# Designing an antibody Fv against Rho-binding antiterminator

The target is Rho-binding antiterminator: MKRLKVIIKDQFDKELIALAKVRPMNDHVLELHKSVEHIEIDDEIILPNMDLLYENPKDGKIYKLVGPFSEE

The starting Fv, numbered sequentially along each chain: VH: QVQLVQSGAEVKKPGSSVKVSCKASGGNFRKDIMHWVRQAPGQGLEWMGEITVKIGKTDYNQRFKGRVTITADESTSTAYMELSSLRSEDTAVYYCARSELFEISVYLDIWGQGTLVTVSS VL: DIVMTQTPLSLSVTPGQPASISCRSSQSLLDINGINQLHWYLQKPGQSPQLLIYEASKRFSGVPDRFSGSGSGTDFTLKISRVEAEDVGVYYCMQSFDDPDTFGQGTKLEIK

Modelled complex:
């Protein structure tokens, strides 16, 4: 899958919904955090660092991927 | 309203290259993902690749690996597709189309008028 | 690559009658978010393709409500409740679930 809604949380444990671009991998849902190329939020594209943290350059907020968002 | 206007038809010899342009107007080019899709005479549609304009990242259909190069110039709001080592099988209409960055699904909501490229000796 | 199979390949319809086009994918297009990554396009004679339906069932802006999409997973249907002369052309389904994006082979709709 190319894009999906994910749940991220900032450094204060507040959860948000963002879009994630996902690499074409054959792994199951359990490998999602390894499959994300970047997240898209607040008109920004944010790539993970070596610790799988996502820093927004506009405001310095730091996010961590929680998992996929399900609308049901 | 967003429009995509492509460069004119071209006739090329086998082994040469072609570069097709796609100029966007009426929108925000940095928020576009620009796709290239081709259609051989009497045939269906074939996705060639895309560029995420904001960051310049390209993704290609492996069928065209090494022969296709997609670029974008933000100053002119123009995307380009270059196809090298042309063969007669590359004779087709080449379309640019866009999807919106920050949309969950990739669907091509705006299409250019198409550019006929004929490869013949 | 995900293979998209359309049936029928050609359809001839009397004006005012319904039409139905099937699209089947080689694997499920239902993503983790519960969204079917399946879209429908119409290519009218001499024109570039235009978007009709996205995410299996959502009608794109400006598309008449006689067009509807349904289905989930691997089986999808585009329906036209009352065919009009302007509906002639080739209909394509497209999946955006996985790279590369792939299209069905097309269904030609004609008025008889």
């Amino acid at each position: 899958m190319k894009r999906l809604k994910v749940i991220i949380k900032d450094q204060f444990d507040k959860e948000l919904i963002a879009l994630a671009k996902v690499r074409p991998m054959n792994d199951h849902v359990l490998e999602l955090h390894k499959s994300v190329e970047h997240i898209e939020i607040d008109d920004e594209i944010i790539l993970p660092n070596m610790d799988l943290l996502y820093e927004n350059p506009k405001d310095g907020k730091i996010y961590k991927l929680v998992g996929p968002f399900s609308e049901e | 309203q967003v429009q995509l206007v492509q460069s004119g038809a071209e006739v090329k010899k086998p082994g040469s290259s072609v570069k097709v342009s796609c100029k966007a107007s009426g929108g925000n080019f940095r928020k576009d993902i620009m796709h290239w899709v081709r259609q051989a005479p009497g045939q269906g549609l074939e996705w060639m690749g895309e560029i995420t304009v904001k960051i310049g990242k390209t993704d290609y259909n492996q069928r065209f690996k090494g022969r296709v190069t997609i670029t974008a110039d933000e100053s002119t709001s123009t995307a380009y597709m270059e196809l090298s080592s042309l063969r007669s099988e590359d004779t087709a209409v080449y379309y640019c189309a866009r999807s919106e960055l920050f949309e969950i699904s990739v669907y091509l909501d705006i299409w250019g008028q198409g550019t006929l490229v004929t490869v013949s000796s | 690559d995900i293979v998209m199979t359309q049936t029928p390949l050609s359809l001839s319809v009397t004006p005012g009658q319904p039409a139905s086009i099937s699209c089947r994918s080689s694997q499920s297009l239902l993503d983790i978010n519960g969204i079917n990554q399946l879209h429908w396009y119409l290519q009218k004679p001499g024109q570039s393709p235009q978007l009709l339906i996205y995410e299996a069932s959502k009608r794109f802006s400006g598309v008449p409500d006689r067009f509807s999409g349904s289905g989930s997973g691997t089986d999808f249907t585009l329906k036209i409740s009352r065919v009009e002369a302007e509906d002639v052309g080739v209909y394509y389904c497209m999946q955006s679930f996985d790279d590369p994006d792939t299209f069905g082979q097309g269904t030609k709709l004609e008025i008889k």

All structures and binding effects here are computed, and would need confirming by experiment.

## CDR-H2 and the light-chain loops

In the mutant with K to G at heavy-chain position 57 and N to D at light-chain position 33, the predicted interaction with the target is about the same. Glycine gives up a salt bridge to target E37 but also removes a positive charge near target K21, so the effects may cancel. Light-chain D33 keeps the hydrogen bond to the backbone of target K5 and loses the one to F69. The starting design is retained.

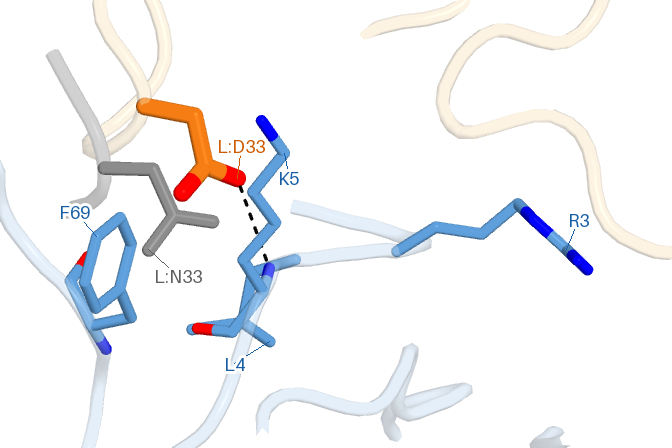
N to D at light-chain position 33 near target L4, K5 and F69, with the old side chain gray, the new one orange and target residues blue. Only one of the repeated predictions is pictured each time, with dashes for its possible hydrogen bonds; the discussion ignores those that don't recur across predictions.

With D to Y at both heavy-chain position 59 and light-chain position 99, predicted binding gets better. The aspartates form salt bridges with target K21 and K2, respectively. In their place, both tyrosines rest against target P24, while heavy-chain Y59 hydrogen-bonds to target E37 and light-chain Y99 stays against target K2. Aromatic rings pair well with proline, which may outweigh the lost charge pairs. Both substitutions are carried forward.

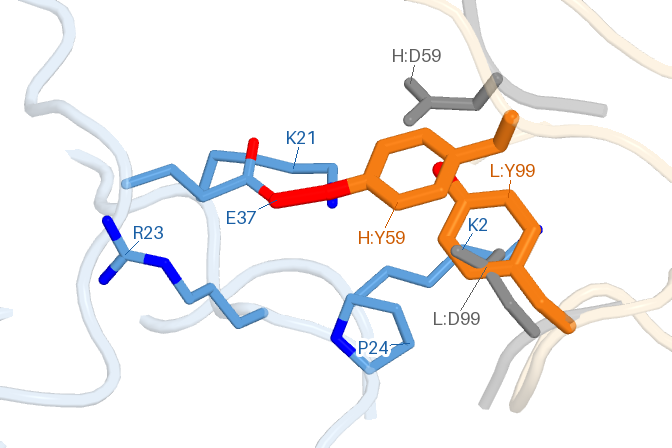
D to Y at heavy-chain position 59 and light-chain position 99, near target K2, K21, P24 and E37.

## Around the target's N-terminus

Introduced into the best design so far, V to E at heavy-chain position 106 and D to N at light-chain position 31 produce a predicted gain in binding. Valine only grazes target K2 and R3, whereas glutamate lies against both and forms a salt bridge with each. Light-chain N31 makes only faint contact with target M1 and R3. The new charge pairs are the likelier explanation, although the substitutions are not tested separately. Both are kept.

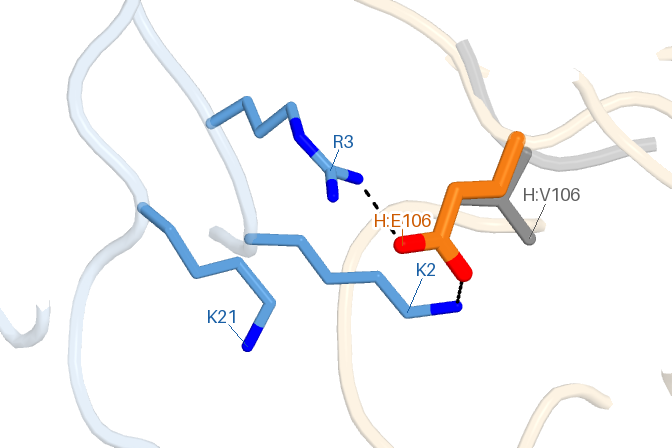
V to E at heavy-chain position 106, near target K2, R3 and K21.

E to D at heavy-chain position 106, with D to S at light-chain position 101, is expected to render the binder less potent. The shorter aspartate keeps both salt bridges but no longer packs against target K2 and R3, and serine removes a separate salt bridge to K2. Reach and charge may therefore both matter here. Neither substitution is kept.

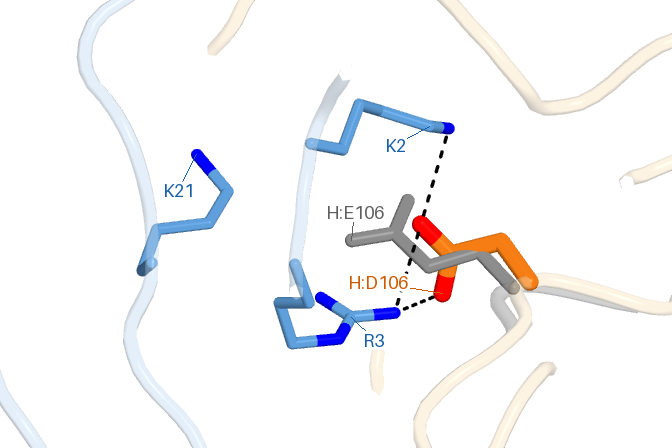
E to D at heavy-chain position 106, near target K2 and R3.

## The target's acidic stretch

Following T to L at heavy-chain position 52 and K to R at heavy-chain position 54, the modelled complex shows impaired binding. Leucine exchanges a glancing contact with target I45 for equally faint ones with R3 and H38. Arginine stays against target I45, adding a salt bridge to E44 and a hydrogen bond to the backbone of D43. These apparently favorable contacts do not explain the loss, and the mutant is set aside.

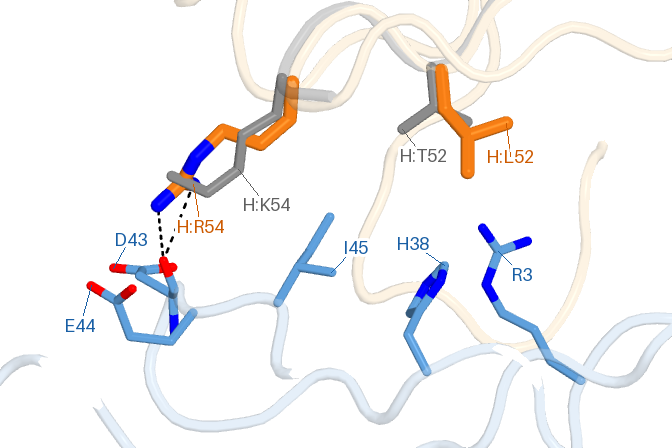
T to L at heavy-chain position 52 and K to R at position 54, near target H38, D43, E44 and I45.

In the mutant with F to K at both heavy-chain position 102 and light-chain position 97, the predicted interaction is greatly weakened. Heavy-chain F102 lies across target E40, D43 and E44, with a backbone hydrogen bond to E40. Lysine might seem suited to these acids, yet it leaves them and merely brushes target L19. Light-chain K97 makes backbone hydrogen bonds but loses the packing against target M1. Either missing ring could be responsible, and both phenylalanines stay.

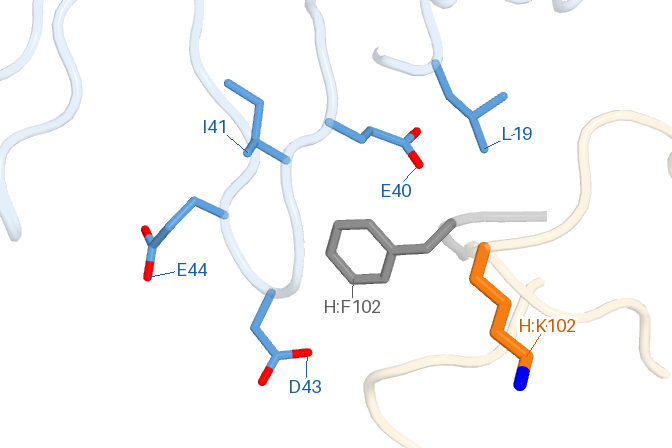
F to K at heavy-chain position 102, near target L19, E40, D43 and E44.

## The N-terminal residues and the surface around target P24

When it comes to Y to D at heavy-chain position 59 with E to S at heavy-chain position 106, computed binding gets worse. Aspartate regains its salt bridge to target K21 but gives up the tyrosine's contacts with P24 and E37. Serine, short and neutral, can replace neither the packing nor the salt bridges that glutamate makes with target K2 and R3. The best design so far is unchanged.

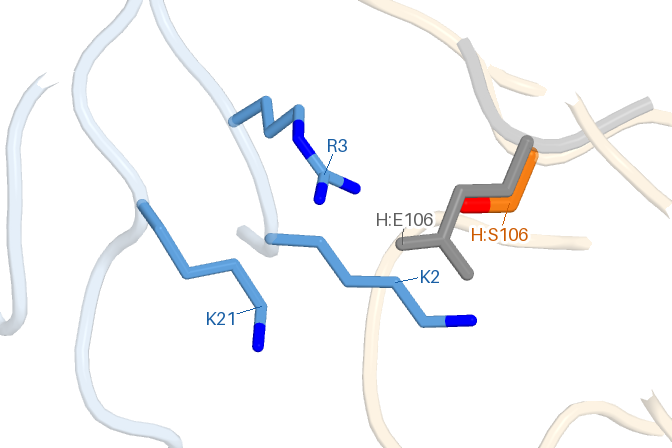
E to S at heavy-chain position 106, near target K2 and R3.

Together, E to I at heavy-chain position 103 and N to D at light-chain position 33 produce a gain in predicted binding. Isoleucine, like the glutamate it replaces, only skims the target. Light-chain D33 holds on to target K5 but loses L4 and F69, so the contacts offer no clear explanation. Since this aspartate also appears in the neutral first mutant, removing a negative charge near target E40 may be what helps. Both substitutions are adopted.

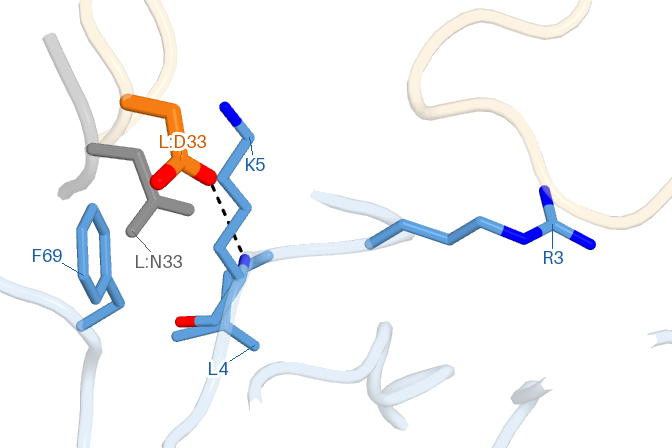
N to D at light-chain position 33, near target L4, K5 and F69.

K to A at heavy-chain position 54, with Y to D at heavy-chain position 59, is predicted to leave the binder about equally potent. Alanine scarcely reaches target I45, and the tyrosine's contacts with target P24 and E37 disappear. Heavy-chain K57, however, recovers its salt bridge to target E37, perhaps compensating. This suggests that the earlier results involving heavy-chain position 59 owe more to the accompanying substitutions. The mutant is not carried forward.

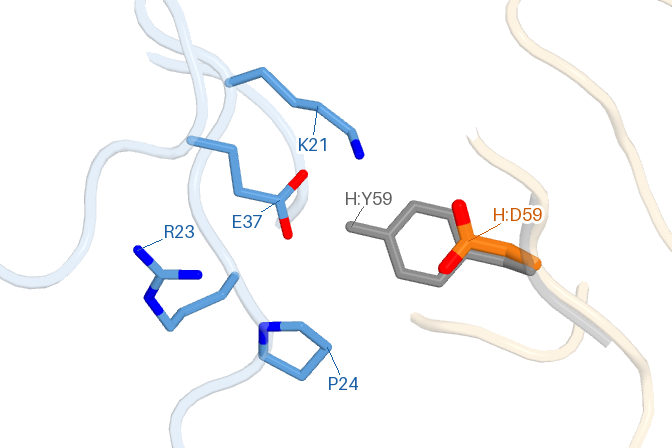
Y to D at heavy-chain position 59, near target K21, P24 and E37.

## CDR-H3 and its neighboring loops

After K to H at heavy-chain position 31 and F to R at heavy-chain position 102, the complex shows severely impaired predicted binding. In the best design so far, heavy-chain K31 forms a salt bridge with target D43, and heavy-chain F102 covers target E40, D43, E44 and I45. The mutant cannot be placed reliably on the target, so its contacts are unknown. Disturbing two residues on the same patch may account for this, and both substitutions are dropped.

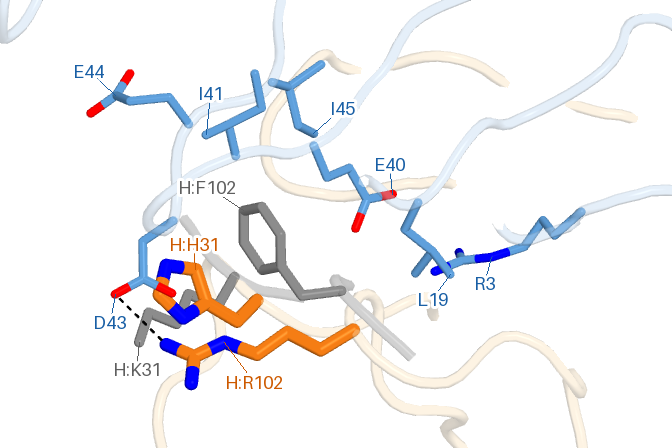
K to H at heavy-chain position 31 and F to R at position 102, near target E40, D43, E44 and I45.

In the mutant with E to W at heavy-chain position 106 and Y to D at light-chain position 99, the computed interaction is much weaker. Tryptophan leans on target R3 and K21 but cannot form the glutamate's salt bridges. Light-chain D99 pairs with target K2 at the cost of the tyrosine's contacts with P24 and K21. Hydrogen bonds to target E40, K5 and M1 also vanish, suggesting a wider shift in fit. Neither substitution is retained.

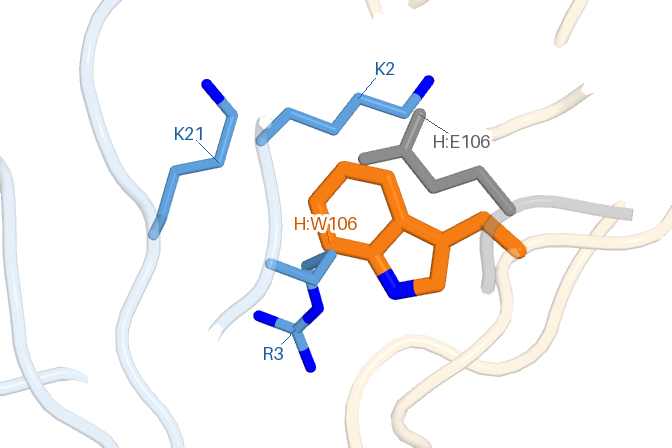
E to W at heavy-chain position 106, near target K2, R3 and K21.

With N to L at light-chain position 31 and Y to I at light-chain position 99, predicted binding gets far worse. Leucine settles against target M1, while its neighbor, light-chain I32, loses that contact. The new isoleucine still meets target K2 and P24 but has no hydroxyl for K21, and hydrogen bonds to target E40 and K5 are again lost. Hydrophobic contact alone seems insufficient at one or both positions, and the mutant is discarded.

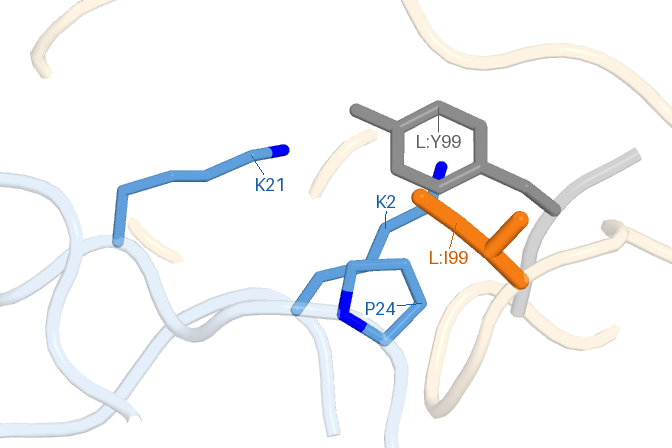
Y to I at light-chain position 99, near target K2, K21 and P24.

Placed in the best design so far, F to H at heavy-chain position 102 and D to Y at light-chain position 33 produce a large predicted loss in binding. No dependable structure of the complex emerges, so any explanation is tentative. Histidine is smaller and more polar than the ring it replaces on the acidic stretch, and tyrosine may not fit where aspartate hydrogen-bonds to the backbone of target K5. Neither is kept.

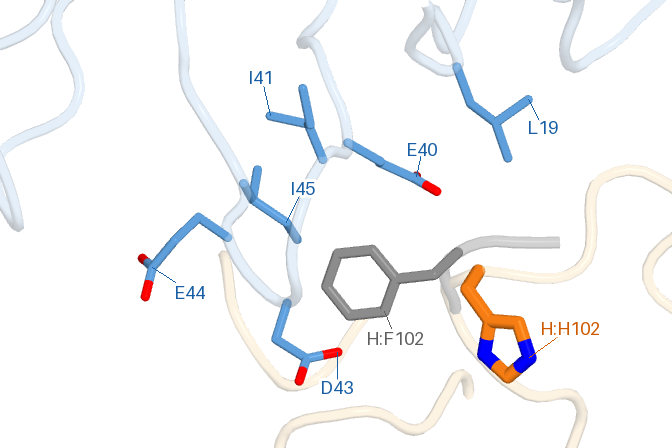
F to H at heavy-chain position 102, laid onto the earlier design's pose near target E40, D43, E44 and I45.

I to L at heavy-chain position 55, with Y to F at light-chain position 99, is expected to make the binder less potent. Leucine keeps the contact with target I45 and adds H38. Phenylalanine packs against target K2, K21 and P24 but cannot hydrogen-bond to K21. Every replacement of light-chain Y99 loses this bond, which suggests that the hydroxyl is useful, although each comes with a second substitution. The best design so far stands.

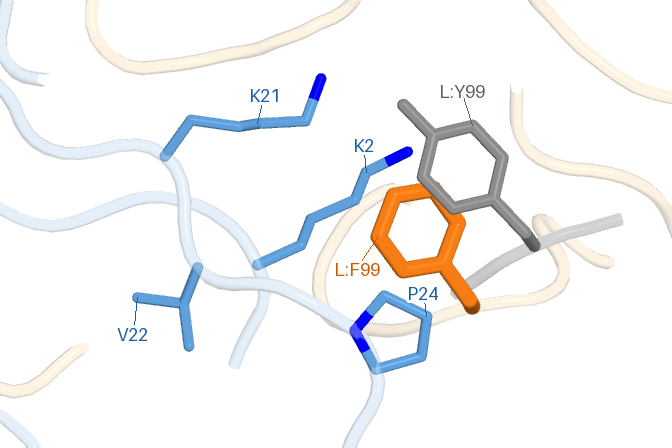
Y to F at light-chain position 99, near target K2, K21 and P24.

Following I to W at heavy-chain position 103 and F to R at light-chain position 97, the modelled complex shows poorer binding. Despite its size, tryptophan remains at the fringe of target R3 and L19. Arginine preserves the contact with target M1, while light-chain D33 loses its packing against target K5. A positive charge may be unwelcome beside the target's basic N-terminus, which would also fit the earlier lysine at light-chain position 97. Both substitutions are dropped.

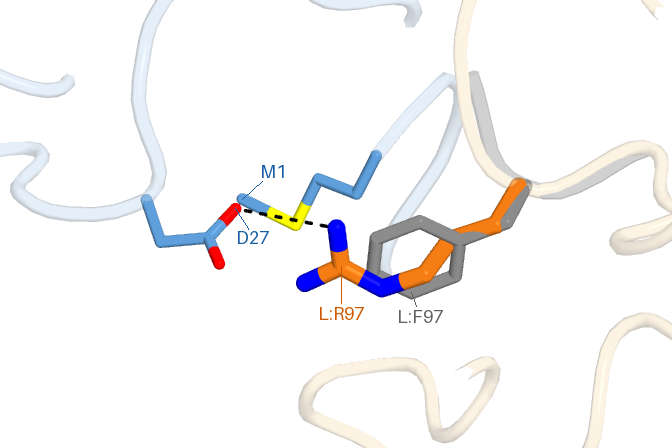
F to R at light-chain position 97, near target M1 and D27.

In the mutant with F to D at heavy-chain position 102 and I to M at heavy-chain position 103, the predicted interaction is weakened. Aspartate keeps the backbone hydrogen bond to target E40 and adds a bond to the backbone of D43, but it loses the ring's packing and sets a negative charge beside both acids. Methionine stays peripheral. The hydrogen bonds may explain why the loss is smaller than in the other mutants of heavy-chain F102. This mutant is also set aside.

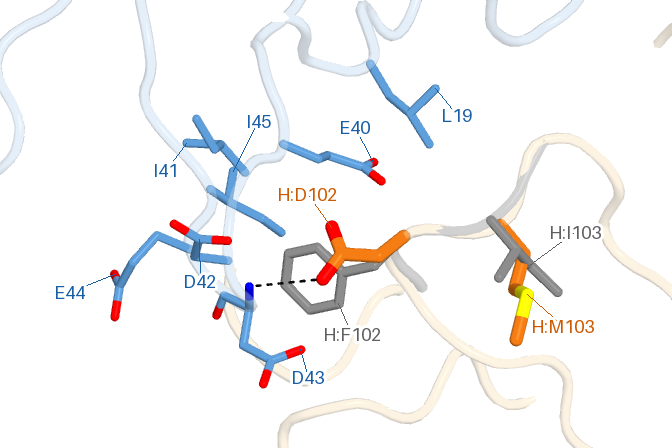
F to D at heavy-chain position 102 and I to M at position 103, near target L19, E40 and D43.

For N to F at light-chain position 31 with S to N at light-chain position 96, computed binding gets much worse. Both original residues hardly meet the target. Phenylalanine now presses against target K2, L4 and V22, and light-chain N96 forms a backbone hydrogen bond with target M1. Meanwhile, heavy-chain E106 switches from target K2 to K21, and heavy-chain Y59 leaves target P24. The new contacts appear to displace more useful ones, and neither substitution is kept.

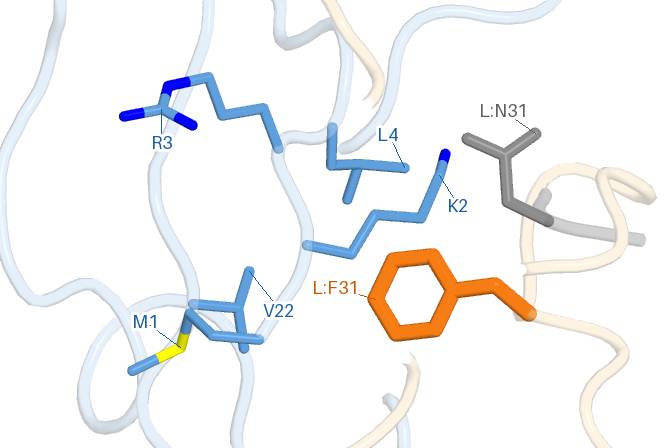
N to F at light-chain position 31, near target K2, L4 and V22.

## The whole interface

The best design overall has this sequence: VH: QVQLVQSGAEVKKPGSSVKVSCKASGGNFRKDIMHWVRQAPGQGLEWMGEITVKIGKTYYNQRFKGRVTITADESTSTAYMELSSLRSEDTAVYYCARSELFIISEYLDIWGQGTLVTVSS VL: DIVMTQTPLSLSVTPGQPASISCRSSQSLLNIDGINQLHWYLQKPGQSPQLLIYEASKRFSGVPDRFSGSGSGTDFTLKISRVEAEDVGVYYCMQSFDYPDTFGQGTKLEIK

It differs from the start in heavy-chain Y59, I103 and E106 and light-chain N31, D33 and Y99. It is predicted to bind far better than the starting design, and its interface is modelled with confidence.

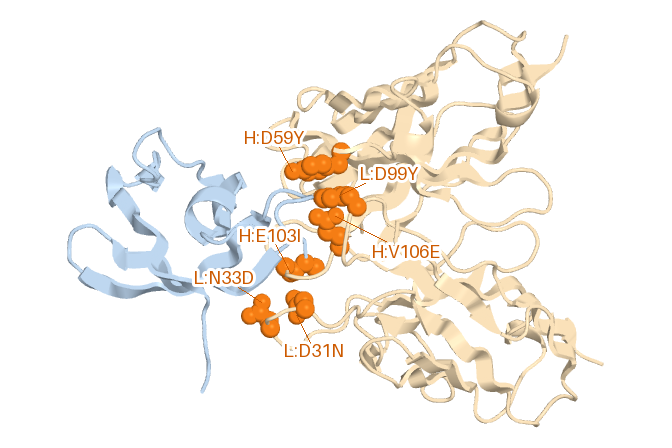
The final complex, with the target pale blue, the binder pale orange and side chains that differ from the start as orange spheres.

At the target's basic N-terminus, the predictions favor acidic side chains with enough reach: glutamate at heavy-chain position 106 for target K2 and R3, supported by aspartate at light-chain position 101. Nearby, they favor tyrosine at light-chain position 99, whose ring meets target P24 and whose hydroxyl can bond to K21. Heavy-chain Y59 appears more dispensable.

On the acidic stretch, the predictions favor phenylalanine at heavy-chain position 102, with heavy-chain K31 providing the salt bridge to target D43. Hydrophobic residues complete the modelled interface: heavy-chain I55 and L101 on target I45, heavy-chain I104 on target L4 and L19, and light-chain I32 and F97 on target M1. Isoleucine at heavy-chain position 103 and a small polar residue at light-chain position 33 also fare well.

The predictions argue against charged or polar replacements for heavy-chain F102, shorter or uncharged residues at heavy-chain position 106, positive charge at light-chain position 97, and bulky hydrophobic groups at light-chain position 31. Because every mutant carries two substitutions, these preferences remain inferences, firmest where several mutants agree.